# Mutating a minibinder against a DUF6894 protein

The target is a DUF6894 domain-containing protein from Methylobacterium, or possibly one domain of it.

Target sequence: MPRYYFDIDRGYSLIDNSGMVLHDGKHAHHEALQRAAEFACDANNLRSPGAIVVTVRDGPQSILLTVRLVCVVEGQDLPLGASAP

Starting binder sequence: SSIRTYRLFFDIDGRPADFRLKVKSDKELSELISVILSKVFKKSGNPKFEFEASADSIEELKKVVSEILNQ

The two are predicted to dock like this:
Amino acid sequence: MPRYYFDIDRGYSLIDNSGMVLHDGKHAHHEALQRAAEFACDANNLRSPGAIVVTVRDGPQSILLTVRLVCVVEGQDLPLGASAP
Amino acid sequence: SSIRTYRLFFDIDGRPADFRLKVKSDKELSELISVILSKVFKKSGNPKFEFEASADSIEELKKVVSEILNQ
């Protein structure tokens, strides 16, 4: 079973040097979504501008897929600038 | 007590998903994100969604979102 690495980018990068052994790329995709959701469940992460990006690697320089989550507050509480991205 | 509109963009391997949710707090939003992603997780491939949802309570909102995502 391949080893996959899950880097998280939220203003700065958290590089995964350990990885996780998973059955295939579908399981890696699911894990990436779960990590994005867990990060977004912290309300402080939702109030900061920018995106939560999870990058799945199946090798040192081999990117398999990315998951990007952006949360924007609409209406009268939008002082931190423009609609992202 | 005030209702806020949040817009969530997922880009899942180049496939966008766009949700607009009306919630009373950031905590309610966080709970909904967990529900949304658990439903997206159960679908195969890269789902494409665009919808709005609102309700009078978080429990009703979870049911509305779940019903939309089961379509």
């Amino acid at each position: 079973m391949p080893r996959y690495y899950f880097d998280i980018d939220r203003g700065y990068s958290l590089i995964d040097n350990s990885g996780m052994v998973l059955h295939d790329g579908k399981h890696a995709h699911h894990e990436a979504l779960q990590r994005a959701a867990e990060f977004a469940c912290d309300a402080n992460n939702l109030r900061s501008p920018g995106a939560i990006v999870v990058t799945v690697r199946d090798g040192p320089q081999s990117i398999l897929l990315t998951v990007r989550l952006v949360c924007v507050v609409e209406g009268q509480d939008l002082p931190l600038g423009a609609s992202a991205p | 007590s005030s209702i806020r509109t949040y817009r969530l963009f997922f880009d899942i391997d180049g496939r966008p998903a766009d949700f607009r949710l009306k919630v009373k707090s950031d905590k309610e939003l966080s709970e909904l994100i967990s529900v949304i992603l658990s439903k997206v997780f159960k679908k195969s491939g890269n789902p494409k969604f665009e919808f709005e949802a609102s309700a009078d309570s978080i429990e009703e909102l979870k049911k509305v979102v779940s019903e939309i995502l089961n379509q």

Every structure and binding outcome described here comes from computational prediction, and none from measurement.

## Trial 1

D11, in the binder's first strand, makes a backbone hydrogen bond with target R68. How does the mutation D11E compare with the starting design, which is the first incumbent?

Prediction: The effect is neutral in silico, and the incumbent stays. E11 keeps the backbone bond and adds a salt bridge to target R68, probably through its longer reach. An exposed ion pair competes with water, which may explain why it brings no clear benefit.

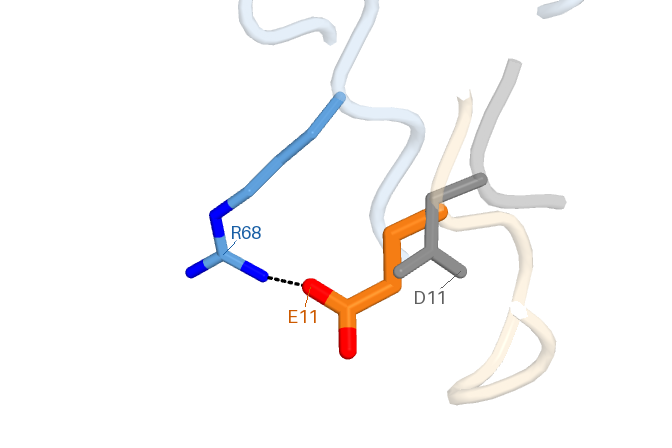
D11E beside target R68, with the old side chain in gray, the new one in orange and the target residue in blue. Here and below, any dashes link polar atoms that lie close in one sampled model; a bond that most other predictions lack is treated as absent in the text.

## Trial 2

Binder I12, at the end of the first strand, rests against target helix residues H29 and L33. What follows from trimming it with I12V?

Prediction: The variant underperforms in silico and is dropped. It cannot be placed confidently on the target, so its contacts are unknown. The lost carbon may matter for packing in this particular design.

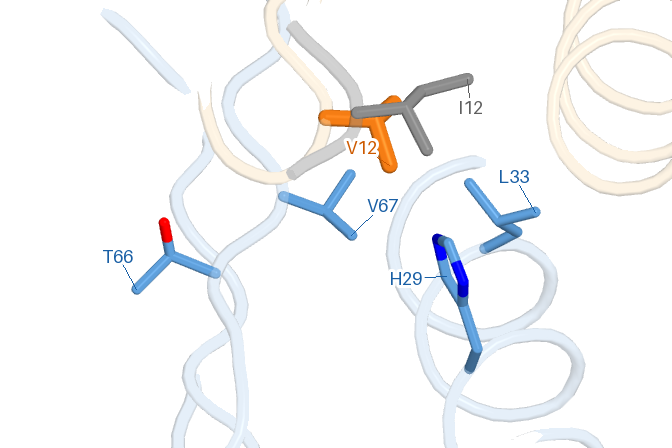
I12V with target H29, L33, T66 and V67.

## Trial 3

Binder L8 lies midway along the first strand, against target C71. What does L8R do?

Prediction: The predicted effect is negative, so leucine stays. No reliable binding arrangement emerges. A long, charged side chain is plausibly hard to accommodate against this nonpolar part of the target's strand.

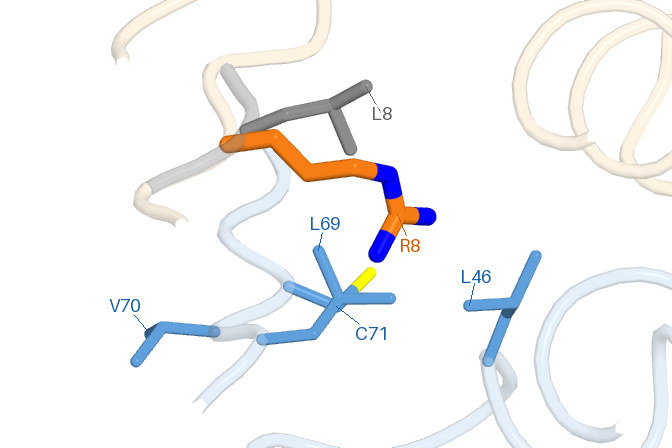
L8R with target L46, L69, V70 and C71.

## Trial 4

F41, in the binder's first helix, contacts target H30. How does F41T fare?

Prediction: It underperforms the incumbent in silico and is set aside. The modelled complex is too uncertain to supply a reason. Threonine is polar and branches close to the backbone, which may suit this helical position poorly.

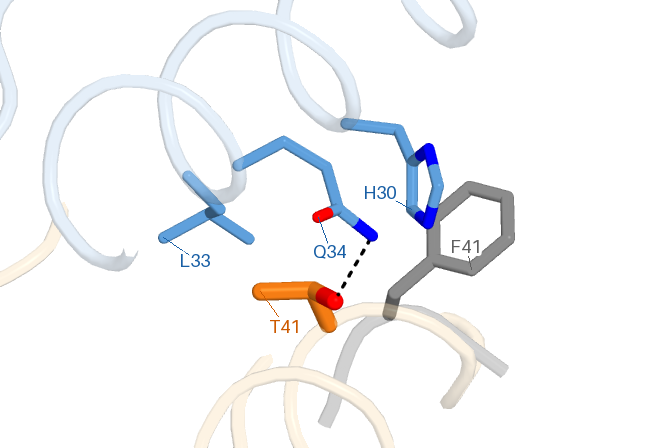
F41T near target H30, L33 and Q34.

## Trial 5

In the binder's first strand, Y6 lies against target C71 and V73, while D11 pairs with the backbone of target R68. What is the effect of Y6F+D11I?

Prediction: The predicted effect is negative, and neither mutation is kept. There is no dependable pose to inspect. Both mutations remove polar groups from the strand, but their contributions cannot be separated.

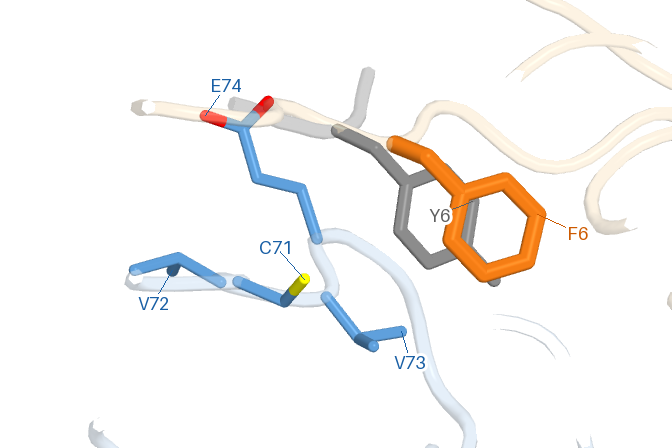
Y6F alongside target C71, V72, V73 and E74.

## Trial 6

The ring of binder F10, also in the first strand, meets target L69. How does F10L compare?

Prediction: F10L outperforms in silico and becomes the incumbent. L10 still meets target L69. Binder L8 shifts from target C71 to L69, binder L29 reaches target C71, and binder S30 loses its hydrogen bond to the backbone of target C41. The smaller leucine may let the surrounding nonpolar side chains settle together more comfortably.

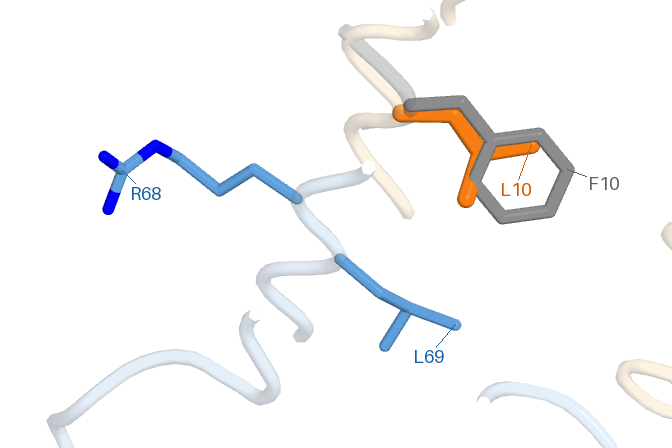
F10L next to target R68 and L69.

## Trial 7

Binder Y6 contacts target C71 and V73. The binder's loop residue D13 touches target L65 and bonds to the backbone of T66, while binder F41 now rests on target H29, H30 and L33. What happens with Y6T+D13Q+F41L?

Prediction: The combination underperforms in silico and is discarded. Its placement on the target is uncertain. Removing two aromatic rings could cost packing at both ends of the interface, though no single mutation can be blamed.

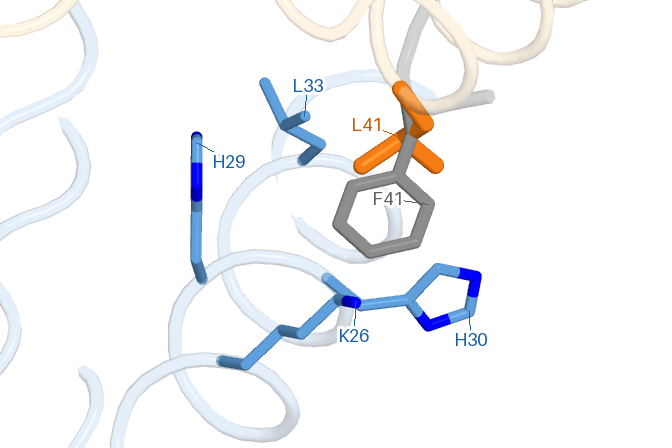
F41L with target K26, H29, H30 and L33.

## Trial 8

Along the binder's first strand, R4 grazes target V73 and Q76, D11 pairs with target R68, and I12 nestles among target H29, L33 and V67. How does R4H+D11F+I12E fare?

Prediction: The predicted effect is negative, and the incumbent stands. H4 touches target D77, and F11 keeps the backbone bond while lying against target R68 and V70. E12 trades its nonpolar contacts for a hydrogen bond to target H29. Among other shifts, binder D13 loses its hold on target L65 and T66. A charge in the hydrophobic site at position 12 is a plausible cause, although this trial does not isolate it.

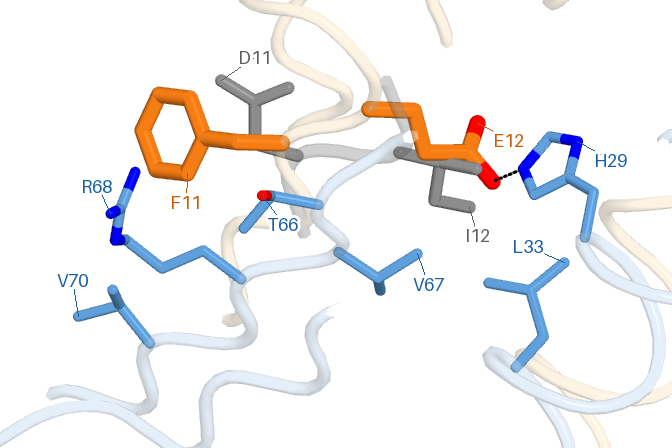
D11F+I12E with target H29, L33, T66, V67, R68 and V70.

## Trial 9

R15, in the binder's second strand, only brushes target H29. What does R15Q change?

Prediction: The variant ties with the incumbent in silico and is not adopted. Q15 has no consistent contact with the target, suggesting that this position contributes little to the interface.

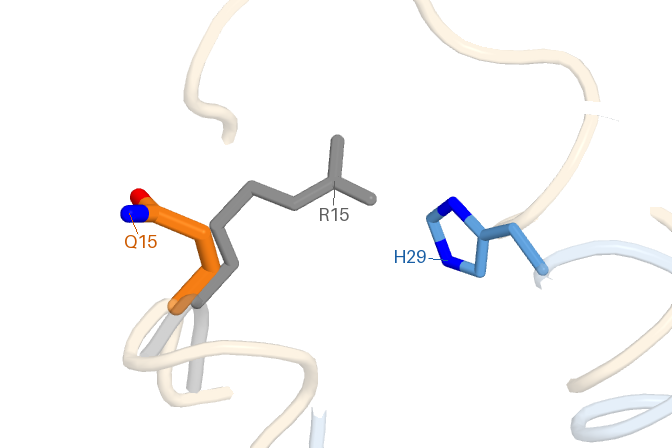
R15Q and target H29.

## Trial 10

The binder's loop residue I3 has a glancing contact with target D77, and binder I12 sits against target H29, L33 and V67. What results from I3L+I12V?

Prediction: The predicted effect is neutral, so both isoleucines stay. L3 makes no lasting target contact, while V12 retains all the partners of I12. Valine was unfavorable in trial 2, so tolerance of it apparently depends on context, perhaps on F10L or the accompanying I3L.

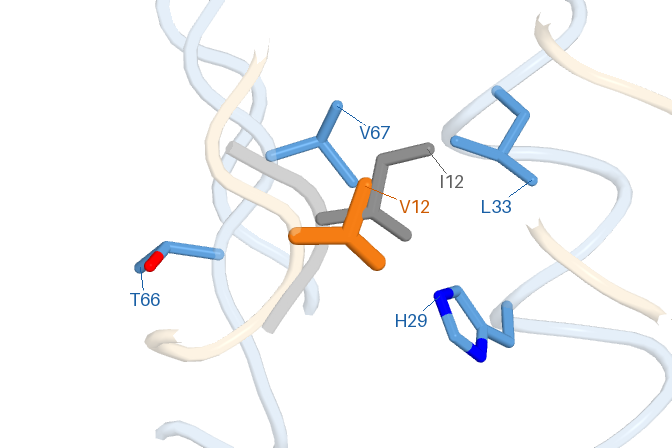
I12V shown with target H29, L33, T66 and V67.

## Trial 11

Binder L8 now contacts target L69, and S34 in the binder's first helix skims target A37 and C41. How does L8V+S34V compare?

Prediction: The pair outperforms in silico, and both mutations carry forward. V8 meets target C71 and V34 rests on target C41, although binder Y6 loses target C71 and binder I33 loses target L46. Valine favors strands, which may help at position 8, and offers more nonpolar surface than serine at position 34. Either or both could account for the gain.

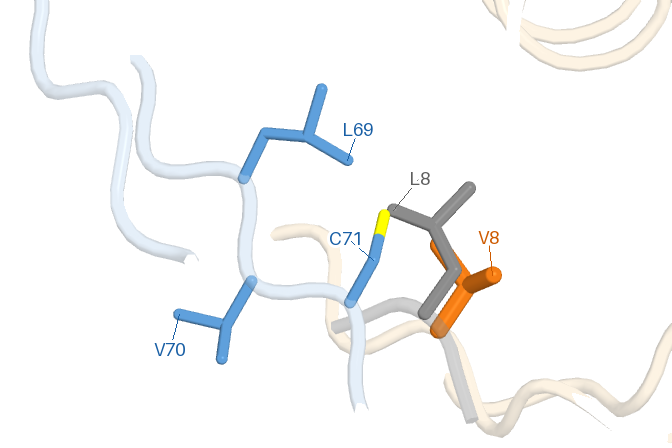
L8V beside target L69, V70 and C71.

## Trial 12

In the incumbent, binder F41 leans on target H30 and L33. What is the effect of F41A?

Prediction: The predicted effect is positive, and F41A joins the incumbent. Alanine still contacts both target residues, and the binder's loop residue N46 gains a hydrogen bond to target H29. Removing the ring may allow a closer approach to the target helix. Unlike the threonine of trial 4, alanine is also well suited to a helix.

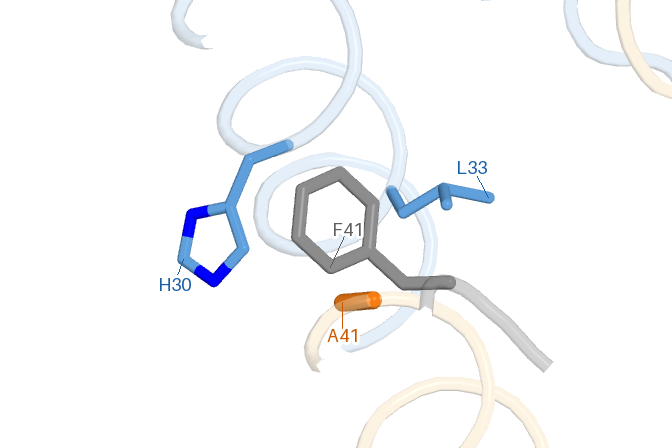
F41A with target H30 and L33, the old binder overlaid on the new pose.

## Trial 13

Binder R7 pairs with the backbone of target V72 and lies against E74. Binder S30, in the first helix, hydrogen-bonds to the backbone of target A40 and C41 and touches A43. What does R7K+S30K do?

Prediction: This variant underperforms in silico and is dropped. K7 preserves the arginine's contacts, but K30 gives up the hydrogen bonds and lies against target E38 and C41. Some contacts appear elsewhere, yet binder I12 parts from target H29, L33 and V67. The long lysine at position 30 may displace the binder, though R7K could also contribute.

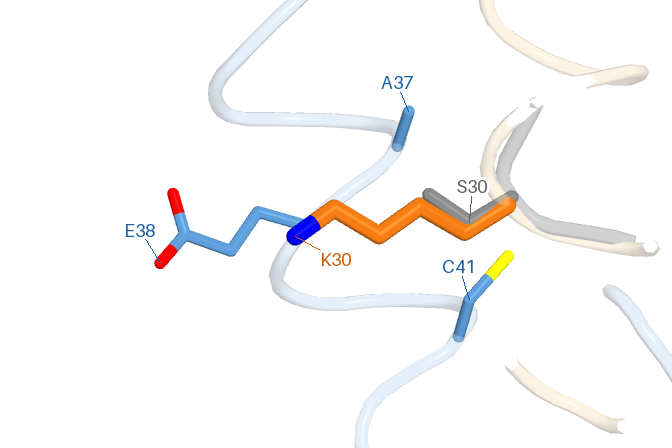
S30K with target A37, E38 and C41, the old binder superimposed on the new pose.

## Trial 14

Binder R7 still engages target V72 and E74, and binder A41 touches target H30 and L33. How does R7H+A41L fare?

Prediction: Its predicted effect is negative, leaving the incumbent in place. Both positions keep their contacts, and H7 adds a hydrogen bond to target E74. However, binder N46 loses its bond to target H29, and binder I33 separates from target C71. Leucine's bulk may undo the close approach that alanine allows, but it is not tested alone.

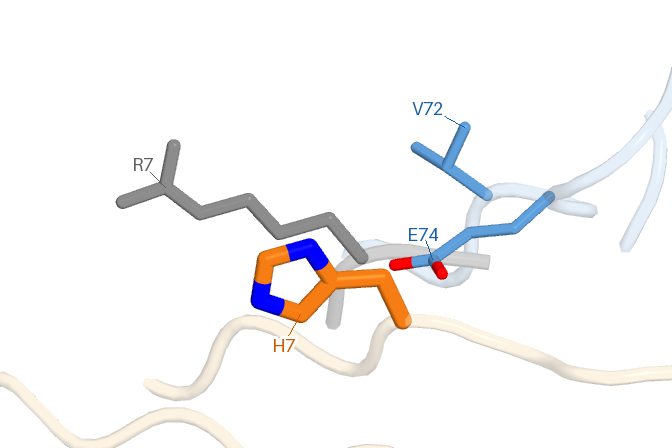
R7H beside target V72 and E74.

## Trial 15

Binder D11 pairs with the backbone of target R68. In the binder's first helix, D26 forms a salt bridge with target R47, and V40 grazes target L33. What follows from D11E+D26N+V40L?

Prediction: The trio outperforms in silico and forms the new incumbent. E11 keeps the backbone bond, N26 only brushes target A43 and R47, and L40 remains at the fringe of target L33. These contacts do not explain the gain. D11E alone was neutral in trial 1, though in a different background.

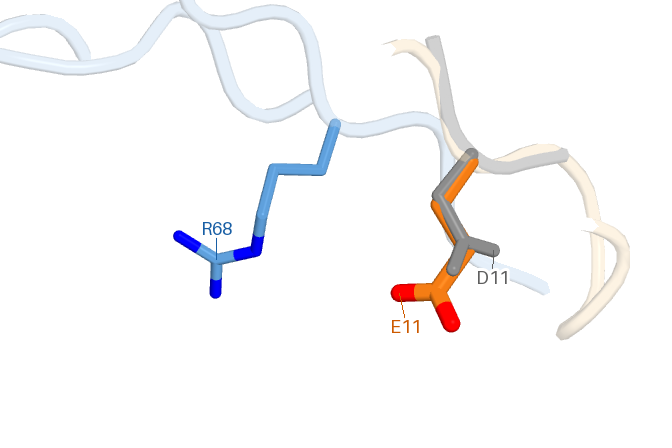
D11E next to target R68.

## Trial 16

Two binder residues engage target E74: T5 in the first strand, through a backbone hydrogen bond and packing, and R20 in the second, through a salt bridge. How does T5Q+R20K compare?

Prediction: It underperforms by a wide margin in silico and is rejected. Q5 keeps the backbone bond and replaces the packing with another hydrogen bond, while K20 scarcely reaches target E74. Binder A41 also loses a backbone hydrogen bond to target H30. The lost salt bridge may be important, since lysine has arginine's charge without its reach or forked tip, but T5Q may share responsibility.

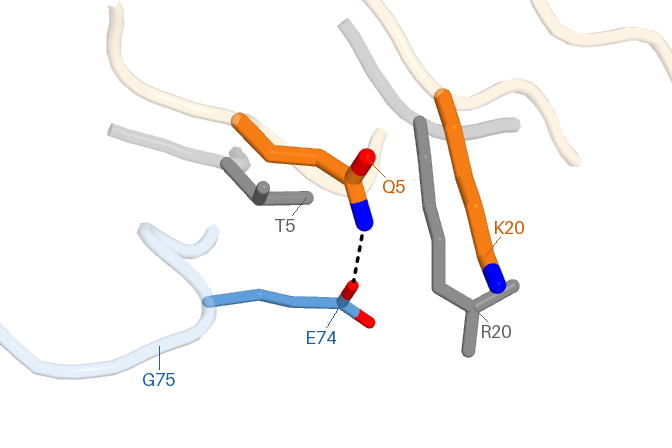
T5Q+R20K with target E74 and G75.

## Trial 17

Binder R20 forms its salt bridge with target E74, while binder A41 bonds through its backbone to target H30 and touches L33. What happens with R20W+A41L?

Prediction: The predicted effect is strongly negative, and neither mutation is retained. W20 offers target E74 a hydrogen bond but no countercharge. L41 touches target L33 but loses the bond to H30. As in trial 14, binder N46 and I33 lose target H29 and C71, respectively. A new salt bridge between binder E11 and target R68 does not compensate. Lost charge at position 20 and added bulk at 41 may both contribute.

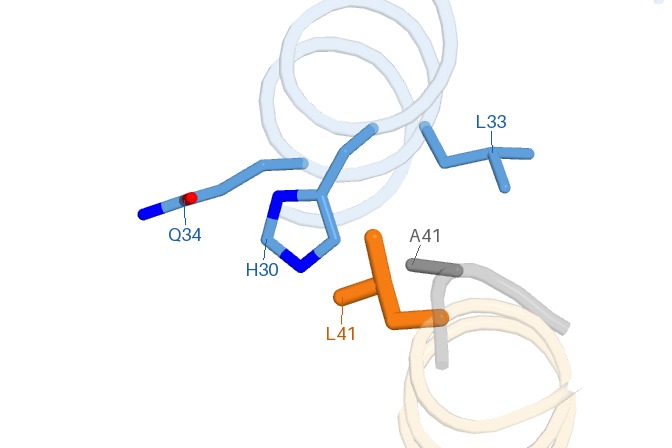
A41L near target H30, L33 and Q34.

## Trial 18

In the binder's first helix, N26 lightly contacts target A43 and R47, and S38 just reaches target A37. What is the effect of N26I+S38R?

Prediction: The pair outperforms the incumbent in silico and replaces it. I26 settles against target A43, L46 and R47, whereas R38 only skims target Q34, A37 and C41. Better nonpolar packing at position 26 is the more apparent explanation, although R38 may also help.

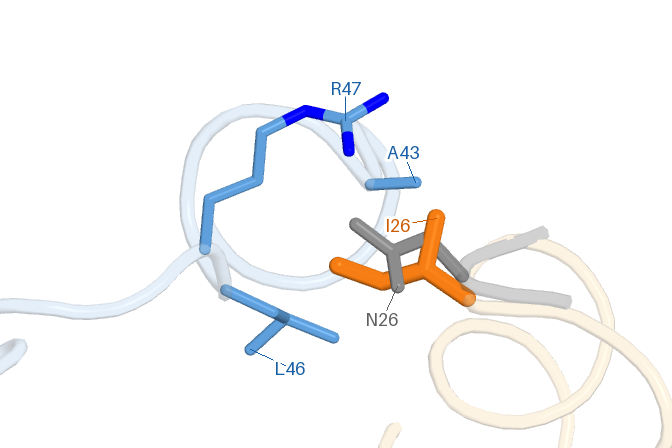
N26I with target A43, L46 and R47.

## Trial 19

Binder S30 bonds to the backbone of target A40 and C41 and contacts A43. Binder A41 bonds to target H30 and rests on L33. How does S30A+A41K fare?

Prediction: The predicted effect is negative, so the incumbent holds. A30 still touches target A43 but has no hydroxyl for the hydrogen bonds. K41 keeps alanine's contacts, packs against target H30 and bonds to Q34, while binder I33 loses target C71. The missing hydroxyl, the larger residue at position 41, or both may outweigh the additions.

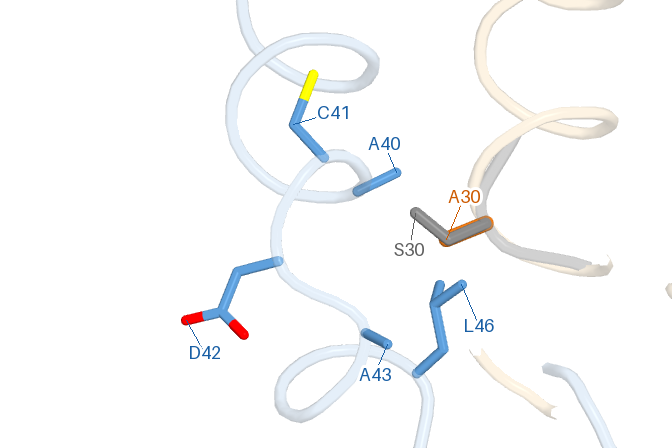
S30A with target A40, C41, D42, A43 and L46.

## The final design

The best design is the incumbent from trial 18. It carries L8V+F10L+D11E+D26I+S34V+S38R+V40L+F41A, far outperforms the starting design in silico, and has a confidently predicted interface.

Final binder sequence: SSIRTYRVFLEIDGRPADFRLKVKSIKELSELIVVILRKLAKKSGNPKFEFEASADSIEELKKVVSEILNQ

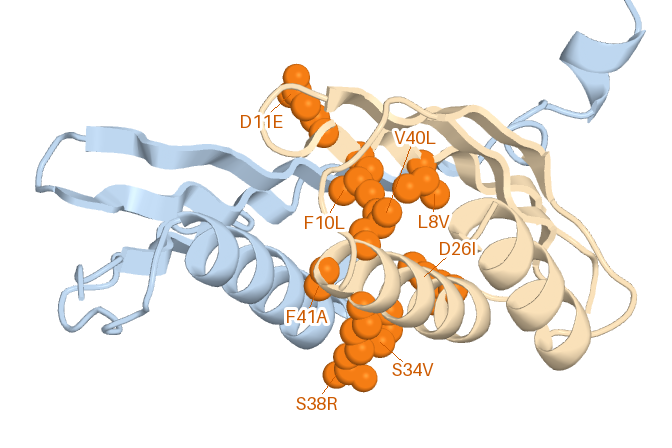
The final complex, with the target in pale blue, the binder in pale orange and the side chains that differ from the start as orange spheres.

## What this target wants from a binder

The predictions favor a binder strand that pairs with the target's strand, with backbone hydrogen bonds from binder positions 5, 7, 9, 11 and 13 to target E74, V72, V70, R68 and T66. Aliphatic side chains suit binder positions 8, 10 and 12: valine against target C71, leucine against target L69, and isoleucine among target H29, L33 and V67. Position 11 accepts either acidic residue. Arginine appears preferable at binder position 20, opposite target E74, although it is only ever replaced alongside another mutation.

Along the binder's first helix, the favored design sets nonpolar residues at 26, 29, 33, 34 and 37 against a target surface that includes A36, A37, A40, C41, A43, L46 and C71. Serine at binder position 30 supplies hydrogen bonds to the target backbone, and alanine at 41 seems to let binder N46 reach target H29. Only F10L and F41A show a predicted gain in isolation.

The predictions argue against charged residues at binder positions 8 and 12, loss of the serine at 30 or the arginine at 20, and threonine or bulky residues at 41. Apart from L8R and the threonine and phenylalanine at 41, these cautions are inferred from combined mutations and are less certain.